# Fitting a minibinder to an SRCR domain-containing protein

Much of this site on a chordate SRCR domain-containing protein is nonpolar, with leucines and alanines set among polar side chains and backbone groups. The chemical problem is to cover the greasy parts without depriving the polar ones of hydrogen bonds. All structures and binding outcomes here are computed predictions, not measurements.

Target sequence: LVCQCLFLLTSGITLVGHDSERRVRVSPCEDAGCYSRIINYNLASLDQLRALTEASESCDQFVRLECRHIRFLKEQWGWWVSRDGFKIQSWGGTPTDSGKCACGERGDCALGLSSCNCDANDNVWRSDEGFLSDKSSLPVKEVRFGDTRDVPVEIAFHSIGKLRCWGQS

Starting binder, 63 residues: GKYAFNFAAYEVEEKDITPEGVKRLVAEALEEMRKENGTAQIISYDLDPEKKRLTILYKIEIN

Here is the predicted structure of the unmutated complex.
């Protein structure tokens, strides 16, 4: 047997990488959710990733959206898709399906926005980021965005972290 | 005890893609895992015959 062991064990944390860890530009498109990026995890099937999450006490996964002149969660222009295929309208740093990004949860979004910095729809570069921590919905299967048609004014980039799991449930 | 979970992936030969072959390969992999950490236990395994890949989820005790 020749092992191709690509997962890193550090202090009891299991890390699962994929093809979307780097900063990726959202391809221009007009309609809500028209952009789709399916995330292909290294070496493990979604069924095995489900098994990892079920065996682990905790899991999380980092998500970051960088944006200019777009809309995101407030009017349902974007979302992510759980491992079981459910549309989730929240970003990292918030409860699942909150309709908010972390700044909305804290109450400190730009321009007094209630949901996300990336809902600003103005000419200022902004971002929303944080960890998704509901392991029953992880890993992220897919991300969806829209409102990026008017290049170069409307633009966005996503960065999705490794799945991280630790502890024994 | 504190535990960690890990994946190991193996490239397999087509001749070993049989029920008996897979069981033997899993047993061999466990023996190798236990040489590194005697507490290794297999949680699940998956064979992808198209990619000729055996993937094993296992746990070990750590500090």
């Amino acid at each position: 047997l020749v092992c191709q062991c690509l997962f890193l064990l550090t202090s009891g944390i299991t890390l699962v990488g994929h093809d979307s860890e780097r900063r990726v530009r959202v391809s221009p498109c007009e309609d809500a959710g028209c952009y789709s990026r399916i995330i292909n995890y290294n070496l493990a099937s979604l069924d095995q990733l489900r098994a990892l999450t079920e065996a682990s006490e905790s899991c999380d996964q980092f998500v970051r959206l960088e944006c200019r002149h777009i809309r995101f969660l407030k009017e349902q222009w974007g979302w992510w898709v759980s491992r079981d295929g459910f549309k989730i309208q929240s970003w990292g740093g918030t409860p699942t399906d909150s309709g908010k990004c972390a700044c909305g949860e804290r109450g400190d979004c730009a321009l007094g926005l209630s949901s996300c910095n990336c809902d600003a729809n103005d000419n200022v570069w902004r971002s929303d980021e944080g960890f998704l921590s509901d392991k029953s919905s992880l890993p992220v299967k897919e991300v969806r965005f829209g409102d990026t048609r008017d290049v170069p004014v409307e633009i966005a980039f996503h960065s999705i972290g490794k799945l991280r799991c630790w502890g024994q449930s | 005890g504190k535990y960690a979970f890990n994946f190991a992936a193996y490239e397999v030969e087509e001749k070993d893609i049989t029920p008996e072959g897979v069981k033997r390969l899993v047993a061999e992999a466990l023996e190798e895992m236990r040489k590194e950490n005697g507490t290794a236990q297999i949680i699940s395994y998956d064979l992808d015959p198209e990619k000729k890949r055996l993937t094993i989820l296992y746990k070990i005790e750590i500090n």

Each mutant is built on the reference, the best design so far, and compared with it. Edits always refer to binder residues.

## L57H

L57H gives a poorer predicted binder. In the reference, L57 on the binder's third strand rests against A51 and L52 of a target helix. The mutant cannot be placed confidently, but polar histidine is plausibly a poor match for these hydrocarbon side chains.

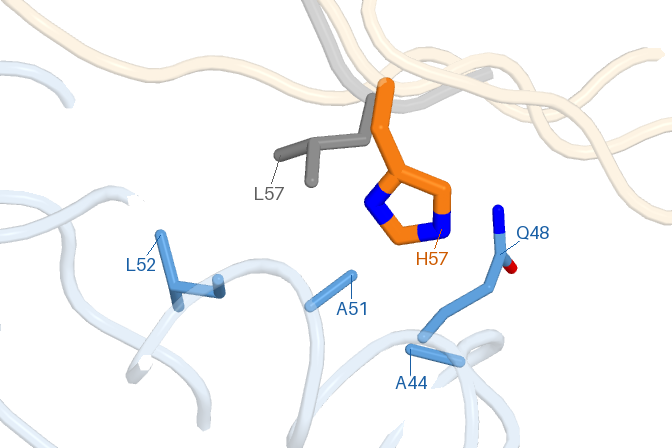
L57H, overlaid on the reference pose near target Q48, A51 and L52, with the old side chain gray, the new one orange and target residues blue. Throughout, dashed lines are the polar contacts of just the one model drawn; the description keeps to bonds found in a majority of the models.

## N6V

With N6V, predicted affinity decreases. The binder's N6, on the first strand, only grazes target F7, and the mutant has no reliable pose. Valine usually suits strands, and so faint a contact does not explain the result.

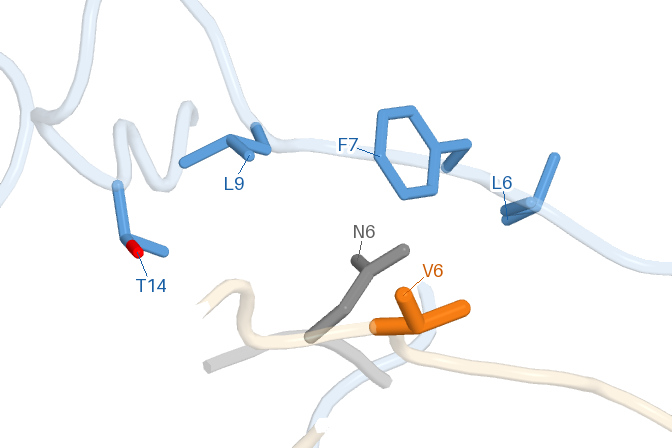
N6V beside target L6, F7, L9 and T14.

## F5L

F5L is predicted to be damaging. The first-strand F5 lies against target L52, A55 and Q168, while its backbone hydrogen-bonds to target T14. The mutant's placement is uncertain. Leucine is still hydrophobic, which suggests that the ring's size or shape matters.

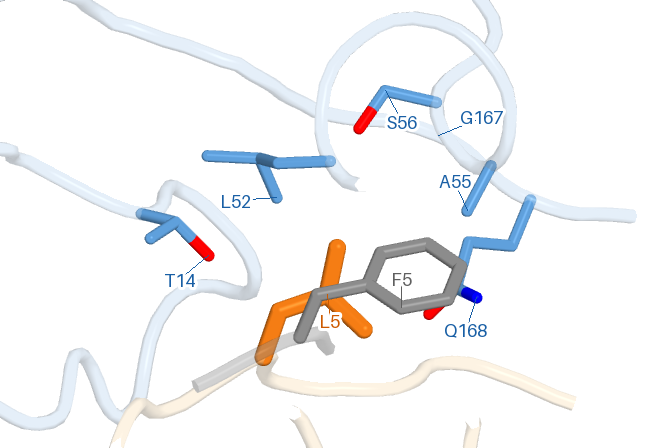
F5L with target T14, L52, A55 and Q168.

## R53L

Predicted affinity is lower with R53L. R53, on the binder's third strand, leans on target L43, as arginine's long hydrocarbon stem allows. Leucine might seem a natural partner for another leucine, yet no dependable pose emerges.

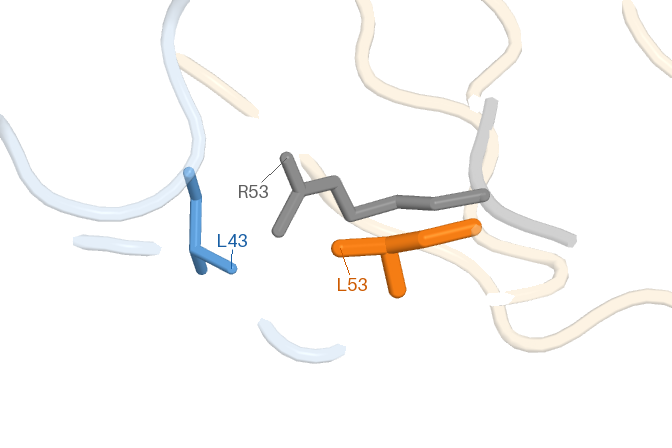
R53L next to target L43.

## R53I

R53I is a predicted loss as well. Again there is no trustworthy pose to compare with arginine's packing on target L43. Both replacements are shorter and uncharged, so reach or charge may count here, though the contacts cannot say which.

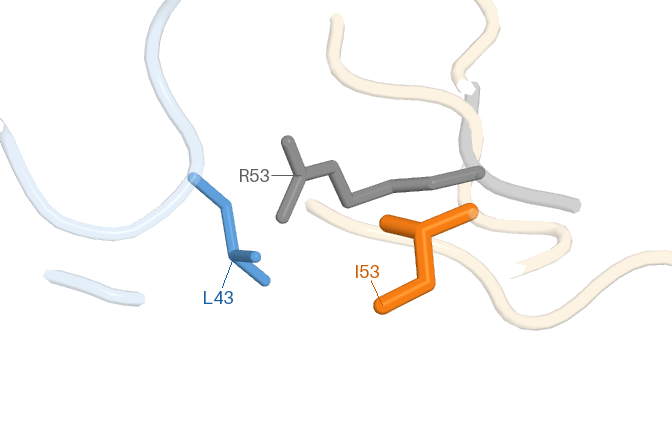
R53I next to target L43.

## F5Y

F5Y lowers predicted affinity. Tyrosine keeps the ring that meets target L52, A55 and Q168 but adds a hydroxyl, and the binding arrangement becomes uncertain. Together with F5L, this suggests a close fit around phenylalanine that neither hydrophobicity nor aromaticity alone can supply.

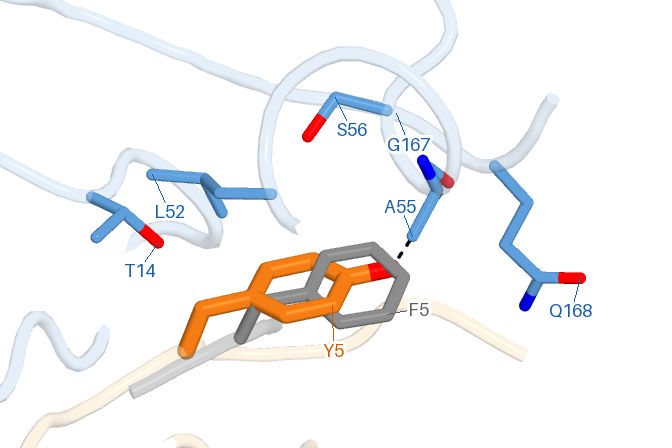
F5Y with target T14, L52, A55 and Q168.

## A4N and F7I

The mutant with A4N and F7I is a poorer predicted binder. On the binder's first strand, A4 sits against target G12, and F7 spreads across target A44, Q48, L49 and L52. Asparagine adds polar bulk and isoleucine offers less surface than the ring. With paired edits and no reliable pose, neither can be singled out.

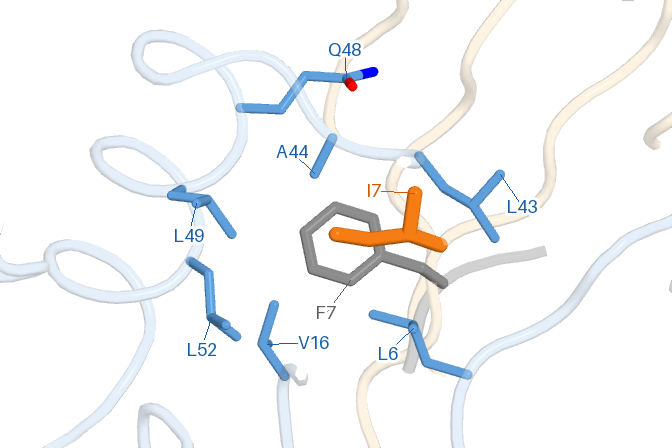
F7I among target A44, Q48, L49 and L52.

## F7V and A9V

Together, F7V and A9V decrease predicted affinity. The binder's A9, further along the first strand, touches target L43 and makes a backbone-to-backbone hydrogen bond with target Q4. The mutant's position is unresolved. Valine could crowd position 9, leave space where the binder's F7 ring meets the helix, or both.

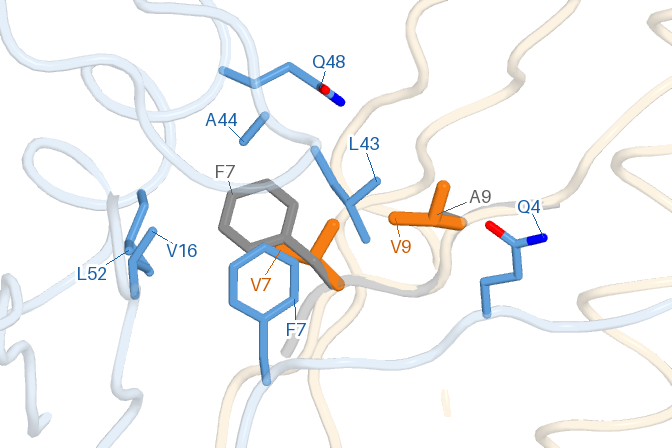
F7V and A9V, overlaid on the reference pose near target Q4, L43, Q48 and L52.

## F5E and F7W

Combining F5E with F7W is predicted to be damaging, and no convincing pose results. Both original rings pack against target L52. Glutamate would bring charge to that nonpolar surface and tryptophan would need more room, but their effects cannot be separated.

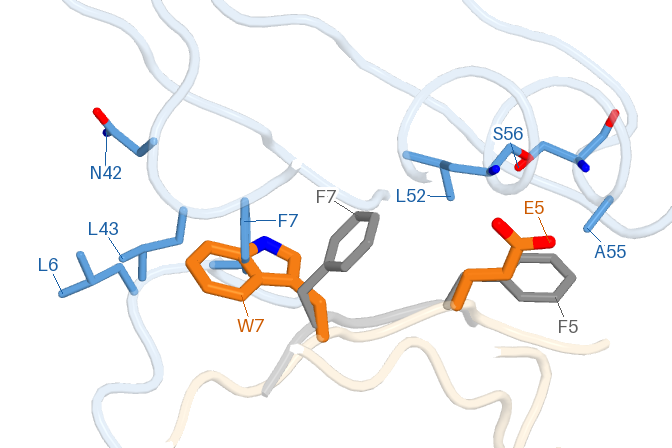
F7W and F5E, overlaid on the reference pose near target L43, L52 and A55.

## Y3T

Y3T brings a large predicted gain. On the binder's first strand, Y3 simply packs against target Q168, whereas T3 both packs and hydrogen-bonds to it. The binder's K2 also gains a hydrogen bond to the backbone of target S11. Threonine favors strands, and its short reach may position it better for bonding with the glutamine. This mutant becomes the reference.

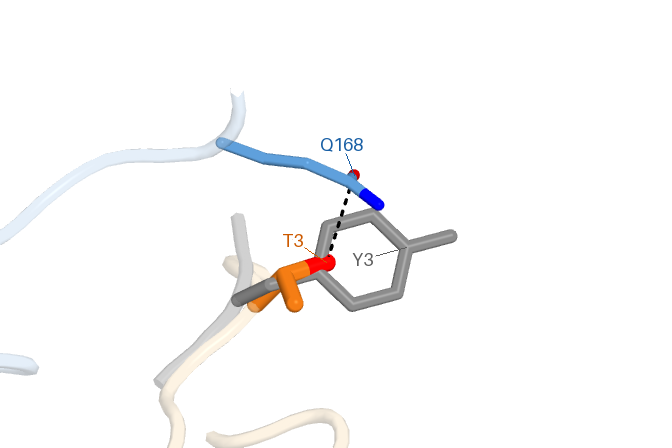
Y3T beside target Q168.

## F5W and A8V

With F5W and A8V, predicted affinity is far lower. The binder's A8, on the first strand, only brushes target Q4 and C5, while F5 packs on target L52, A55 and Q168. The mutant lacks a dependable pose. An oversized ring would agree with the close fit inferred at position 5, but valine may contribute too.

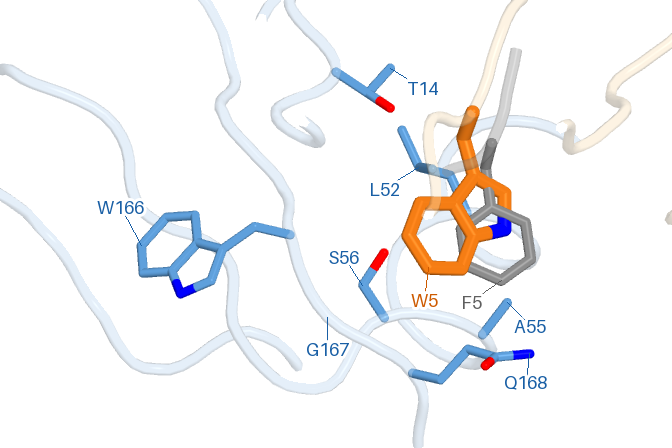
F5W with target T14, L52, A55 and Q168.

## T55H and L57V

T55H with L57V makes a much poorer predicted binder. The third-strand T55 hydrogen-bonds to the backbone of target L43, packs on target Q48 and bonds to that glutamine through its own backbone. The mutant's placement is unclear. Histidine may disrupt this compact arrangement, and valine may fall short of target A51 and L52.

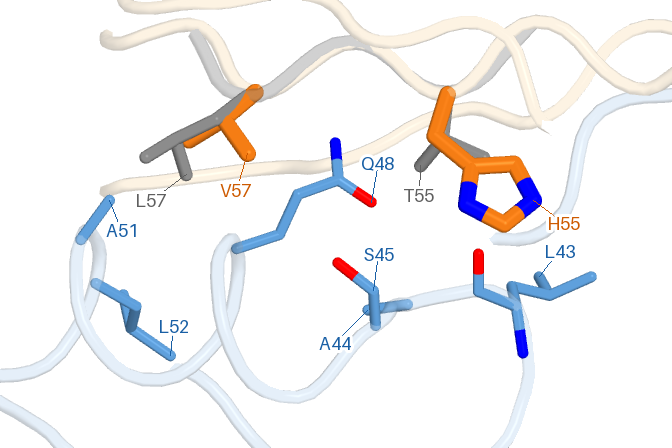
T55H and L57V, overlaid on the reference pose near target L43, Q48, A51 and L52.

## A8N and R53Y

A8N and R53Y together produce a large predicted loss, with no reliable pose. Asparagine enlarges a side chain that scarcely meets target Q4 and C5, and tyrosine replaces the arginine on target L43. The outcome fits the earlier sensitivity of position 53 without isolating it.

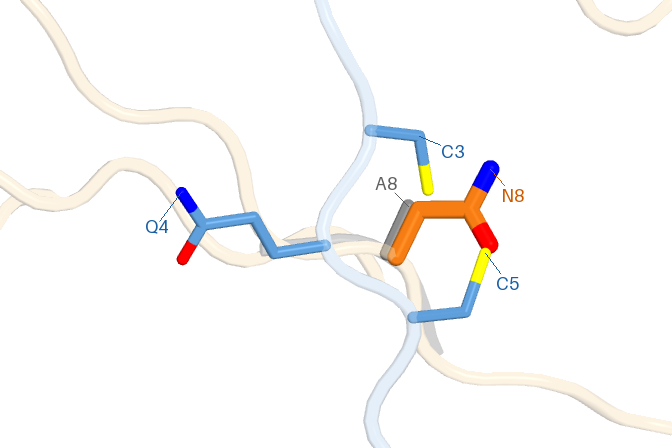
A8N near target C3, Q4 and C5.

## D46E

Predicted affinity increases with D46E. On the binder's second strand, D46 packs against target Q48. E46 keeps that contact and adds a hydrogen bond to target S45, probably thanks to its extra methylene. It also sits near the like-charged target D47, a cost that is apparently outweighed. D46E joins Y3T in the reference.

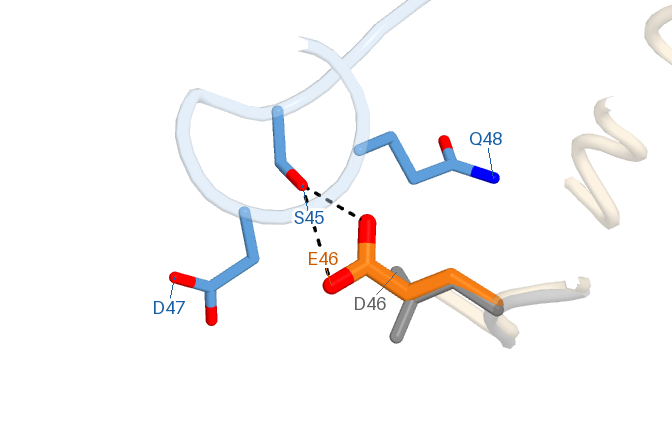
D46E with target S45, D47 and Q48.

## S44N and I62F

The mutant carrying S44N and I62F is a better predicted binder. On the second strand, S44 hardly reaches target A51, whereas N44 hydrogen-bonds to target Q48, amide to amide. On the third, I62 skims target S11 and G12, whereas F62 packs against them, plausibly because a flat ring suits such small residues. The binder's T55 also gains packing on target A44. Either edit or both could be responsible, and both are carried forward.

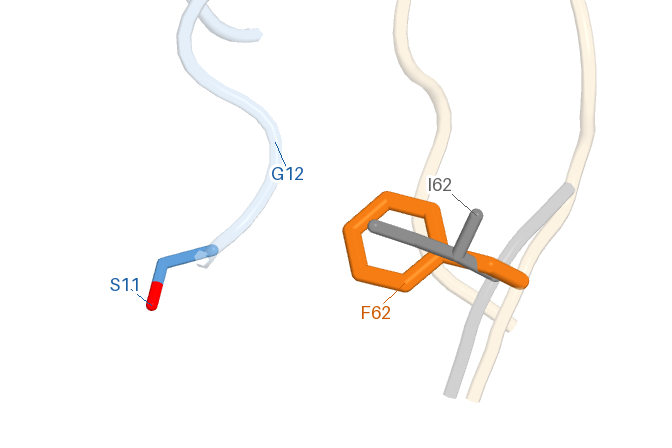
I62F beside target S11 and G12.

## N6R

N6R decreases predicted affinity. In the current reference, the binder's N6 packs on target L8. R6 makes only glancing contact with target L6, L8 and T10, and the binder's T55 loses its packing on target A44. Since valine also lowers predicted affinity here, asparagine's compact, polar shape may be what fits.

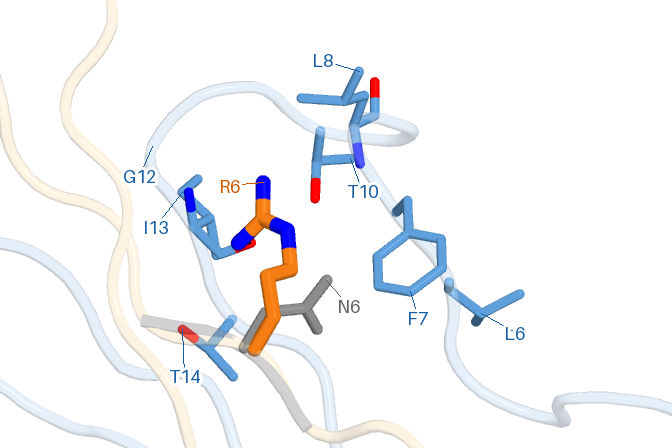
N6R near target L6, L8 and T10.

## E11Q

E11Q is predicted to be tolerated, with affinity about unchanged. The first-strand E11 packs on target Q4, while Q11 only brushes target L1 and V2. Neither that packing nor the negative charge appears essential. The reference stays as it is.

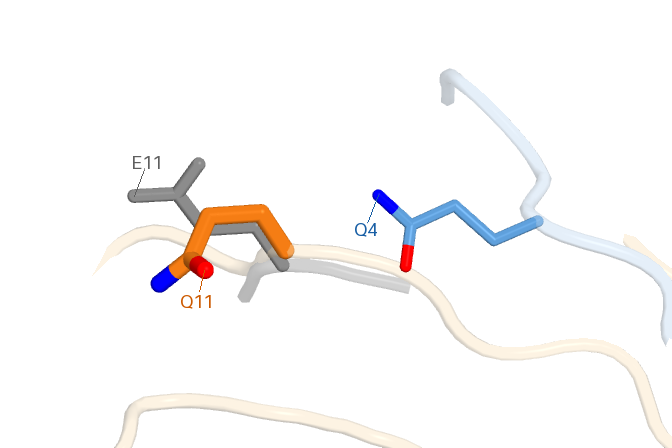
E11Q near target Q4.

## The overall best design

The best design carries Y3T, S44N, D46E and I62F. It has a confidently modelled interface and is a far better predicted binder than the start.

Final sequence: GKTAFNFAAYEVEEKDITPEGVKRLVAEALEEMRKENGTAQIINYELDPEKKRLTILYKIEFN

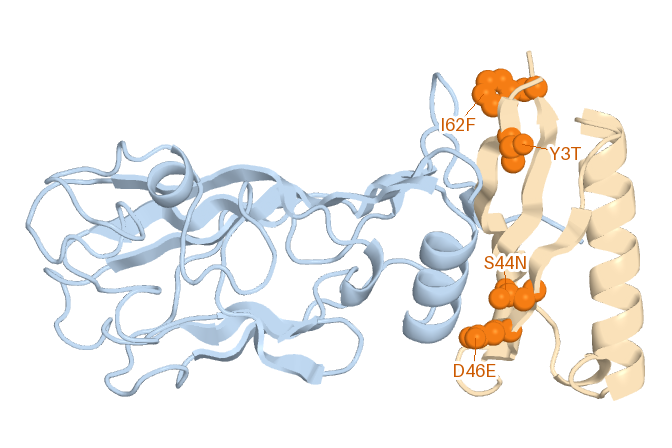
The final complex, with the target pale blue, the binder pale orange and side chains that differ from the start as orange spheres.

## What this target wants from a binder

The predictions favor a first strand that pairs with the target's backbone, binder F7 with target F7 and binder A9 with target Q4 and C5, while binder Y10 covers target L1, V2 and C3. They also favor a hydrophobic center, with binder F5, F7 and L57 gathered around target L52. Phenylalanine is preferred at position 5 and leucine at 57. The case for the binder's F7 rests on its contacts and on paired edits.

Around that center, the predictions favor polar side chains of the right length: threonine at 3 for target Q168, glutamate at 46 for target S45, and asparagine at 6 beside target L8. Arginine at 53 is preferred against target L43. Less certain, because they are never tested alone, are the binder's T55 by target L43 and Q48, N44 by target Q48, and F62 over target S11 and G12.

The predictions argue against resizing the central rings, placing polar groups on the helix's nonpolar face, or replacing N6 or R53 with branched hydrophobic residues. Position 11 is more forgiving, accepting either glutamate or glutamine.